# Editing a minibinder against the UPF0102 protein B0I27_10273

The target was the UPF0102 protein B0I27_10273 from Bacteroidota.

Target sequence: MALHNQLGKYGEELAADYLRDSGFRIIAMNWTFGKAEVDIIASIDRYIVFVEVKTRSGTEFGLPEDFVSPSKQKRLQWAAEGYIYQHDYRGEVRFDIVSVLFDERGKYRINHIEDAFWG

Starting binder: SIEAELRRILAALYDEFERVANEIIDLEDEVENGGPSDDERARLEREIDDKEDEFDAVRAAYFFYRAALYAVQ

Predicted structure:
Amino acid sequence: MALHNQLGKYGEELAADYLRDSGFRIIAMNWTFGKAEVDIIASIDRYIVFVEVKTRSGTEFGLPEDFVSPSKQKRLQWAAEGYIYQHDYRGEVRFDIVSVLFDERGKYRINHIEDAFWG
Amino acid sequence: SIEAELRRILAALYDEFERVANEIIDLEDEVENGGPSDDERARLEREIDDKEDEFDAVRAAYFFYRAALYAVQ
């Protein structure tokens, strides 16, 4: 339990570093609209990108890396609408997944899935 | 003024977005984590469907009044 929470937080920091290295500007982390939560909000070019970070520690390799449940997709879409309304944003939005997969030794790989589901 | 009225309506609709979304999240959490009986699960899932219809109605109203606000600015 506590190790998984720490690994999740570390995974989010790694995802943010990856995005910065890829040319993204991080706008917010752990941003909320009510109870809906967005792990990372970032910008690149003319996009505001809402990013779901998936952190795994060795055991759930059977699921597709781009899998986000319909319920989670809906929560992210609601959060994106909250952000758009708050900032009167009229530009493009996109939803990405950043998957951080840790092995038992703490090594990791990152897979970035752009435009992972419909906005 | 008309603009001020539209802004008040939009603020209220934004609050409704948040309220309805939170209610759906609470219901979904009960389905997944509350250990409901089969009958309770069916009832909760019907309530979620009704709330999703409510959310869609609030969203439609929001976009209608936002368009009206842009037209008067």
């Amino acid at each position: 339990m506590a190790l998984h929470n720490q690994l999740g937080k570390y995974g989010e920091e790694l995802a943010a570093d990856y995005l910065r290295d890829s040319g993204f500007r991080i706008i917010a982390m752990n941003w909320t609209f009510g109870k809906a939560e967005v792990d990372i909000i970032a910008s690149i070019d003319r996009y505001i990108v809402f990013v779901e970070v998936k952190t795994r520690s060795g055991t759930e390799f059977g699921l597709p890396e781009d899998f986000v449940s319909p319920s989670k997709q809906k929560r992210l879409q609601w959060a994106a609408e909250g952000y758009i309304y708050q900032h009167d944003y009229r530009g493009e939005v996109r939803f990405d997944i950043v998957s951080v997969l840790f092995d038992e030794r703490g090594k990791y790989r990152i897979n970035h899935i752009e435009d992972a589901f419909w906005g | 003024s008309i603009e001020a009225e539209l802004r008040r309506i939009l603020a209220a609709l934004y609050d409704e977005f948040e309220r309805v979304a939170n209610e759906i999240i609470d219901l979904e959490d009960e389905v997944e984590n509350g250990g409901p009986s089969d009958d309770e699960r069916a009832r909760l899932e019907r309530e979620i469907d009704d709330k999703e219809d409510e959310f869609d109605a609030v969203r439609a109203a929001y976009f209608f009044y936002r368009a009206a606000l842009y037209a008067v600015q």

All structures and binding outcomes here came from computational prediction, not from measurement.

## F55L

F55L, in the binder's second helix, was predicted to be very helpful. The starting design had no reliable binding mode, whereas this candidate docked with Leu55 against the target's Trp78. The smaller, more flexible leucine may have fitted beside that ring more easily than phenylalanine. This candidate became the current lead.

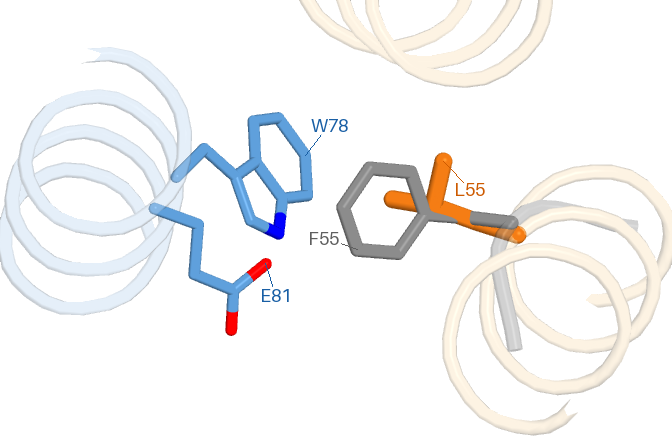
F55L near target Trp78 and Glu81, with the old side chain gray, the new one orange and target residues blue. These views use one predicted model apiece and draw its polar contacts as dashes; the text follows the consensus of the predictions, so the two can differ.

## E18Q

The predicted effect of E18Q, in the first helix, was negative. Glutamine still lay against target Phe33 and Gly34 but lost glutamate's hydrogen bond to the Gly34 backbone. Binder Tyr14 also lost its bond to target Gln86. Those losses probably explained the decline, and the edit was set aside.

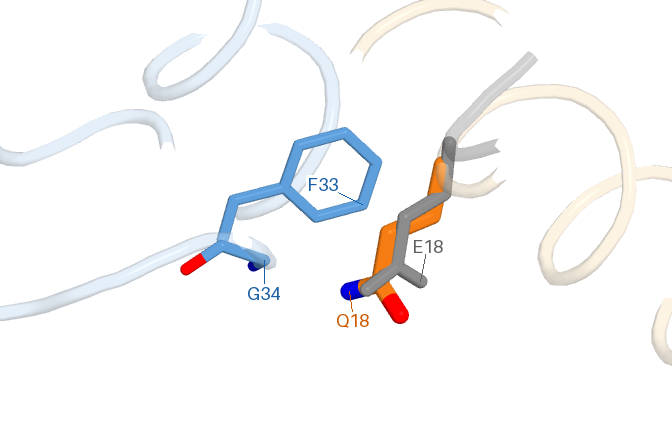
E18Q beside target Phe33 and Gly34.

## F63R

F63R was predicted to be harmless, with no real gain. In the second helix, Phe63 had only grazed target Glu81, while arginine formed a salt bridge with it. Exposed ion pairs often barely repay the cost of shedding water, which may have applied here. The current lead stayed.

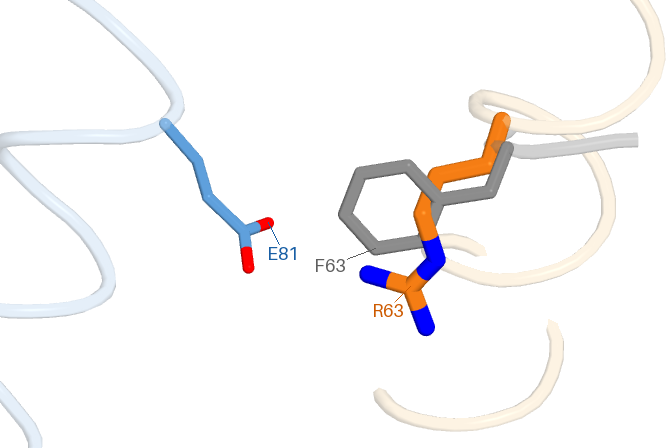
F63R beside target Glu81.

## N22H

For N22H, the predicted effect was strongly negative. Binder Asn22 had rested on the target's Gly34–Lys35 loop and hydrogen-bonded to the Lys35 backbone. With histidine, no dependable complex emerged, perhaps because the bulkier ring could not reproduce that close bond.

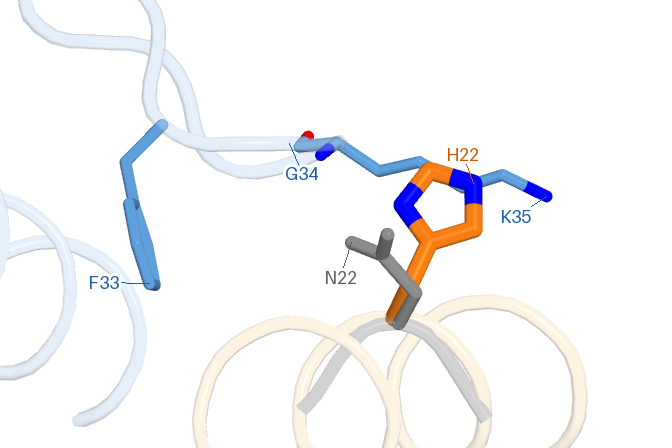
N22H laid onto the earlier design's pose, with target Phe33, Gly34 and Lys35.

## I25L

I25L was predicted to be very harmful. From the first helix, Ile25 had nestled among target Lys35, Ala36, Arg75 and Trp78, and leucine left the docking uncertain. The two are equal in size but branch differently, suggesting that shape mattered here.

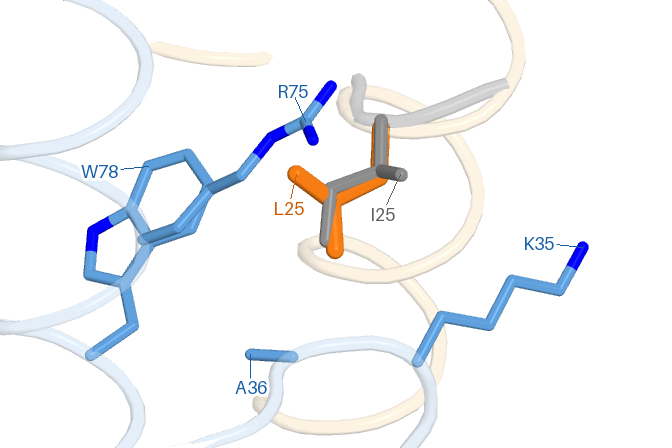
I25L among target Lys35, Ala36, Arg75 and Trp78.

## A21P

A21P had a strongly negative predicted effect. Proline touched target Trp78 as alanine had, but neighboring contacts disappeared: binder Tyr14 with target Gly82, Phe17 with Trp78, and Glu18's bond to Gly34. Proline lacks the backbone hydrogen that a helix needs and probably distorted this stretch.

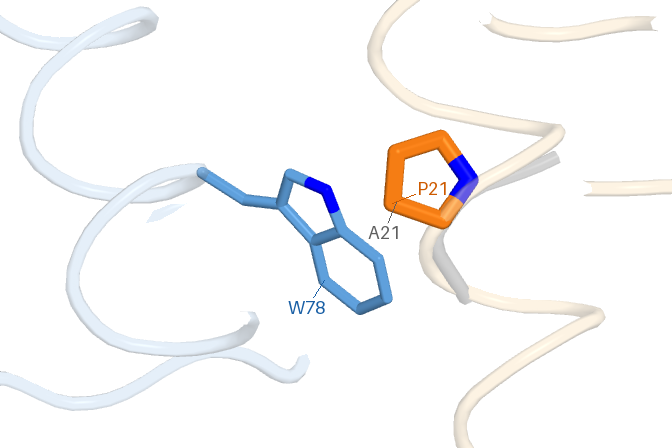
A21P beside target Trp78.

## I25V

The prediction for I25V was that it would be very harmful. Valine kept isoleucine's branching near the backbone, yet the binder no longer settled convincingly on the target. One carbon shorter, it may have underfilled the space between target Ala36 and Trp78.

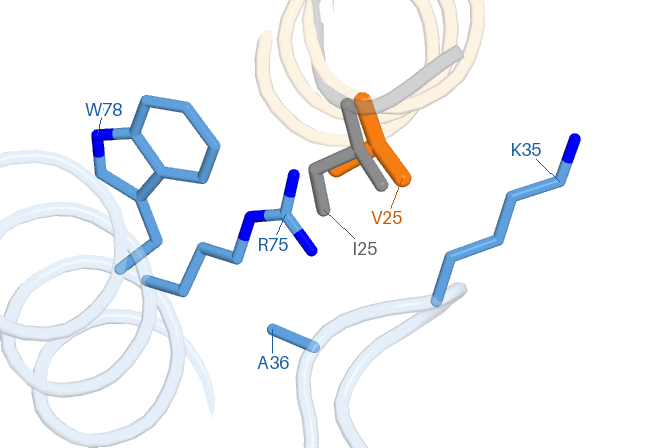
I25V among target Lys35, Ala36, Arg75 and Trp78.

## L10Q + Y62R

Together, L10Q + Y62R were predicted to be harmful. In the first helix, Gln10 met target Tyr85 more fully than leucine had. In the second, Tyr62 had leaned on that same ring, but arginine only skimmed it and Glu81. Losing the aromatic contact was a plausible cause, although neither edit was tested alone.

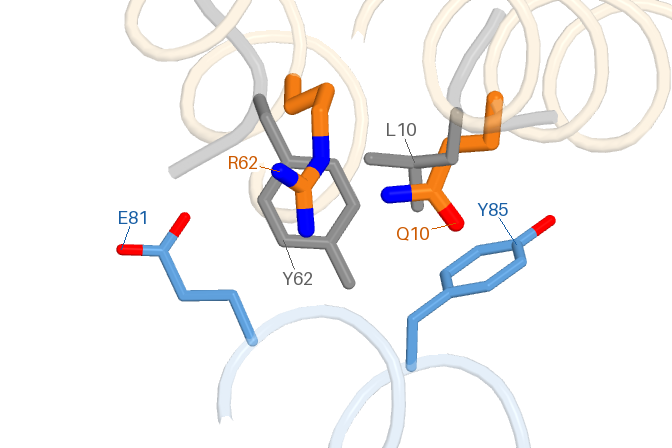
L10Q + Y62R near target Glu81 and Tyr85.

## I25K + D26Q

The predicted effect of I25K + D26Q was severely negative, and no credible pose remained. Lysine replaced a hydrophobic contact with a positive charge near target Lys35 and Arg75, while glutamine removed binder Asp26's salt bridge to Lys35. Either could have hurt.

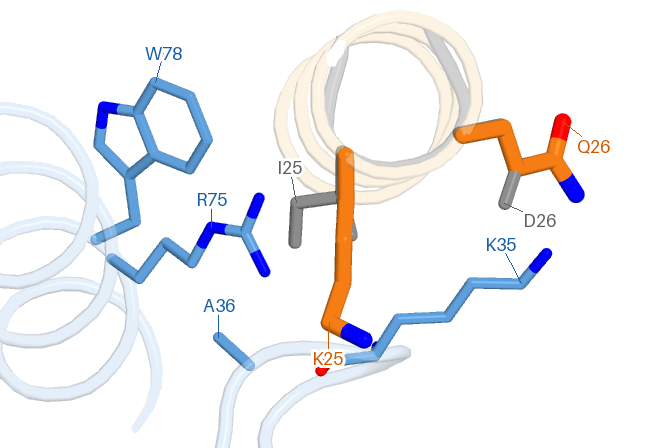
I25K + D26Q laid onto the earlier design's pose, with target Lys35, Ala36, Arg75 and Trp78.

## I25E

I25E was predicted to be highly harmful. Glutamate might have complemented target Lys35 and Arg75, but the binder lost its defined placement. The site apparently needed isoleucine's nonpolar shape more than an opposite charge.

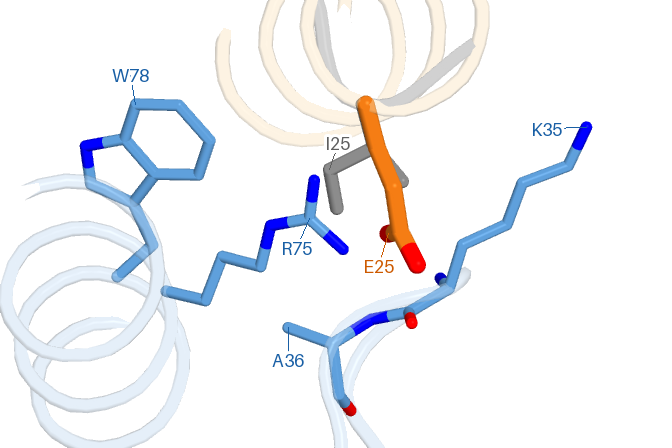
I25E laid onto the earlier design's pose, with target Lys35, Ala36, Arg75 and Trp78.

## Y14W

Y14W produced a large negative predicted effect. Binder Tyr14 had sat against target Phe33, Gly82 and Tyr85 while hydrogen-bonding to Gln86. Tryptophan kept the packing and reached Glu81, but lost the bond, and binder Phe17 lost touch with Glu81. The larger ring may have crowded its neighbor.

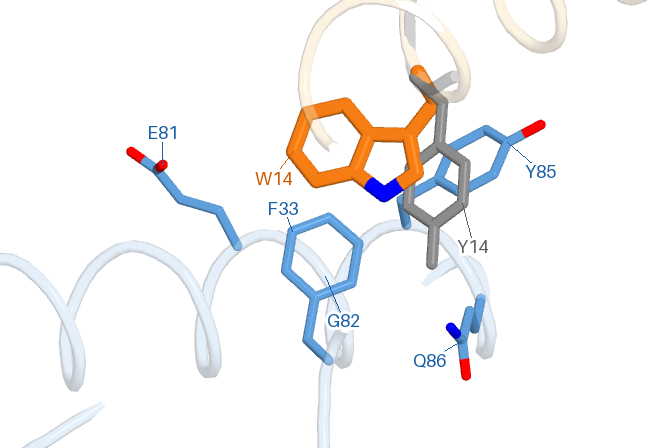
Y14W among target Phe33, Glu81, Gly82, Tyr85 and Gln86.

## I25W

I25W was predicted to be very harmful. Tryptophan retained isoleucine's partners and added target Phe33. However, binder Phe17 left target Trp78, and hydrogen bonds from binder Tyr14 to Gln86 and Glu28 to Ser71 broke. New contacts elsewhere did not compensate, suggesting that the bulk had shifted the binder.

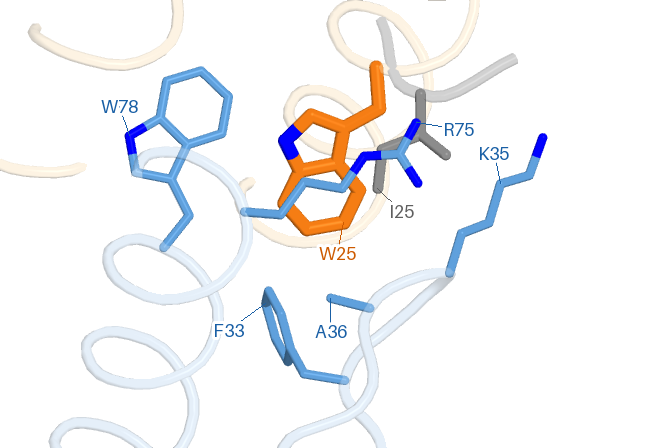
I25W among target Phe33, Lys35, Ala36, Arg75 and Trp78.

## F17M

With F17M, the predicted effect was negative. Phe17, in the first helix, had spanned target Phe33, Trp78 and Glu81, whereas methionine merely brushed Glu81. A broad ring seemed to cover this aromatic patch better than a thin chain, so phenylalanine stayed.

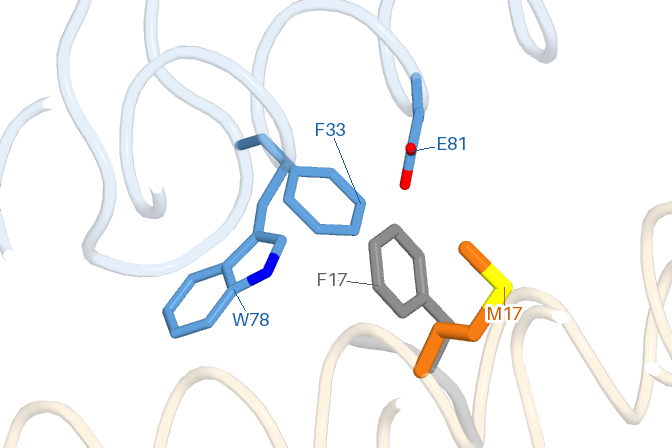
F17M near target Phe33, Trp78 and Glu81.

## E18Q + E28M

E18Q + E28M was predicted to be helpful. Gln18 again lacked the bond to target Gly34. Binder Glu28 had hydrogen-bonded to target Ser71 and formed salt bridges with Lys74 and Arg75. Methionine instead lay along Ser71, Arg75 and Trp78, while binder Glu32 picked up polar contacts with Ser71 and Arg75.

Because E18Q alone had been harmful in the same background, the gain pointed to E28M, probably through added nonpolar coverage of Trp78. Both edits entered the current lead.

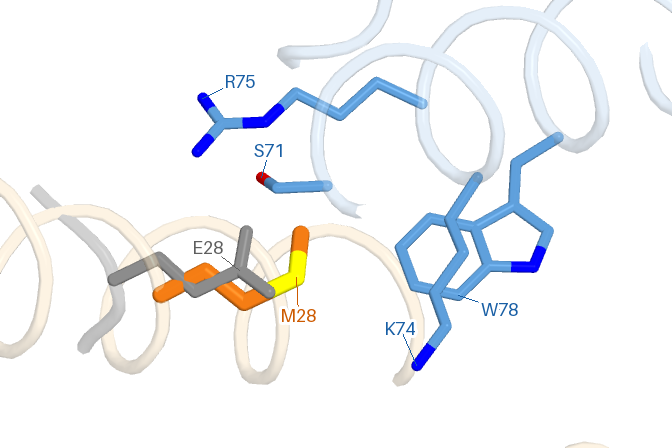
E28M near target Ser71, Lys74, Arg75 and Trp78.

## A21V

The predicted effect of A21V was positive. Binder Ala21 had touched only target Trp78, while valine also reached Phe33. Although binder Phe17 lost contact with Trp78, valine likely filled the gap between the target's rings without proline's disruption of the backbone. It was carried forward.

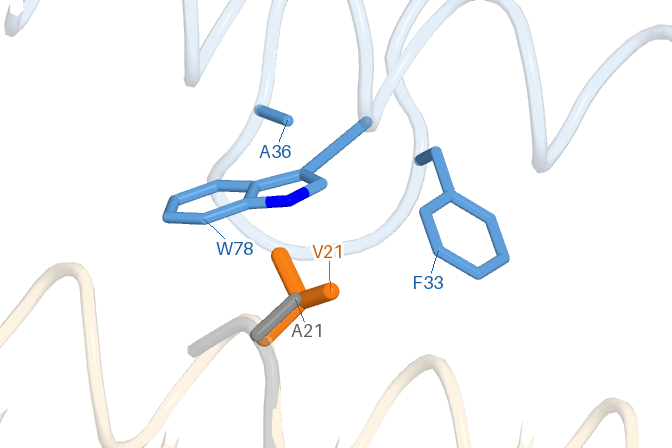
A21V near target Phe33, Ala36 and Trp78.

## Y70R

Y70R was predicted to be harmless but no improvement. Late in the second helix, Tyr70 had hydrogen-bonded to Asp88 and Arg90 in a target loop. Arginine made a salt bridge with Asp88 but brought like charge close to Arg90. These effects may have canceled, and tyrosine was kept.

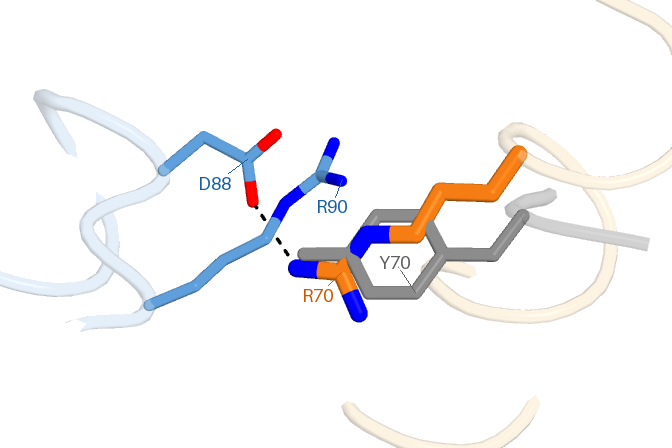
Y70R beside target Asp88 and Arg90.

## What the predictions favored

The best design carried E18Q + A21V + E28M + F55L. Its predicted binding was far better than that of the start, with a confidently modelled interface.

Final binder: SIEAELRRILAALYDEFQRVVNEIIDLMDEVENGGPSDDERARLEREIDDKEDELDAVRAAYFFYRAALYAVQ

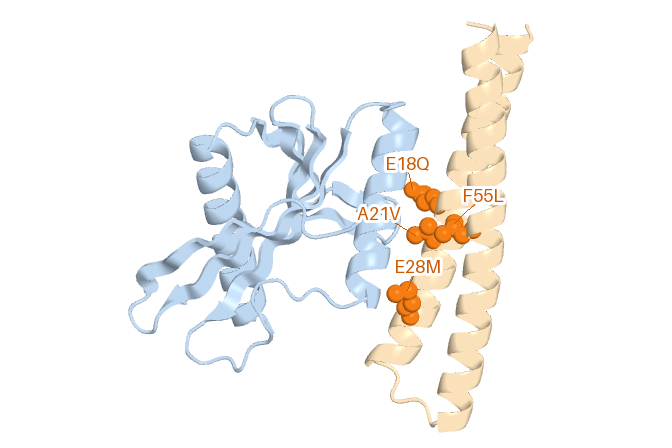
The final complex, with the target pale blue, the binder pale orange and side chains that differ from the start as orange spheres.

The predictions favored well-fitted nonpolar side chains around target Trp78, supplied by binder Val21, Ile24, Ile25, Met28 and Leu55. Ile25 appeared especially particular, since every replacement tried was very harmful. Around target Phe33 and Tyr85, they favored the binder's aromatic Tyr14 and Phe17, and probably Tyr62.

Among polar residues, the predictions favored binder Asn22 against the target's Lys35 backbone. Glu18 did better than glutamine when compared directly, although the final design carried Gln18. Binder Asp26, Asp29, Glu32 and Glu52 complemented the target's basic Lys35, Lys74 and Arg75, and binder Arg59 paired with Glu81, though none was tested alone.

New salt bridges from binder positions 63 and 70 brought no predicted gain. The changes to avoid were proline within the first helix, oversized rings at positions 14, 22 and 25, a thin chain at 17, and any charge or change of shape at 25.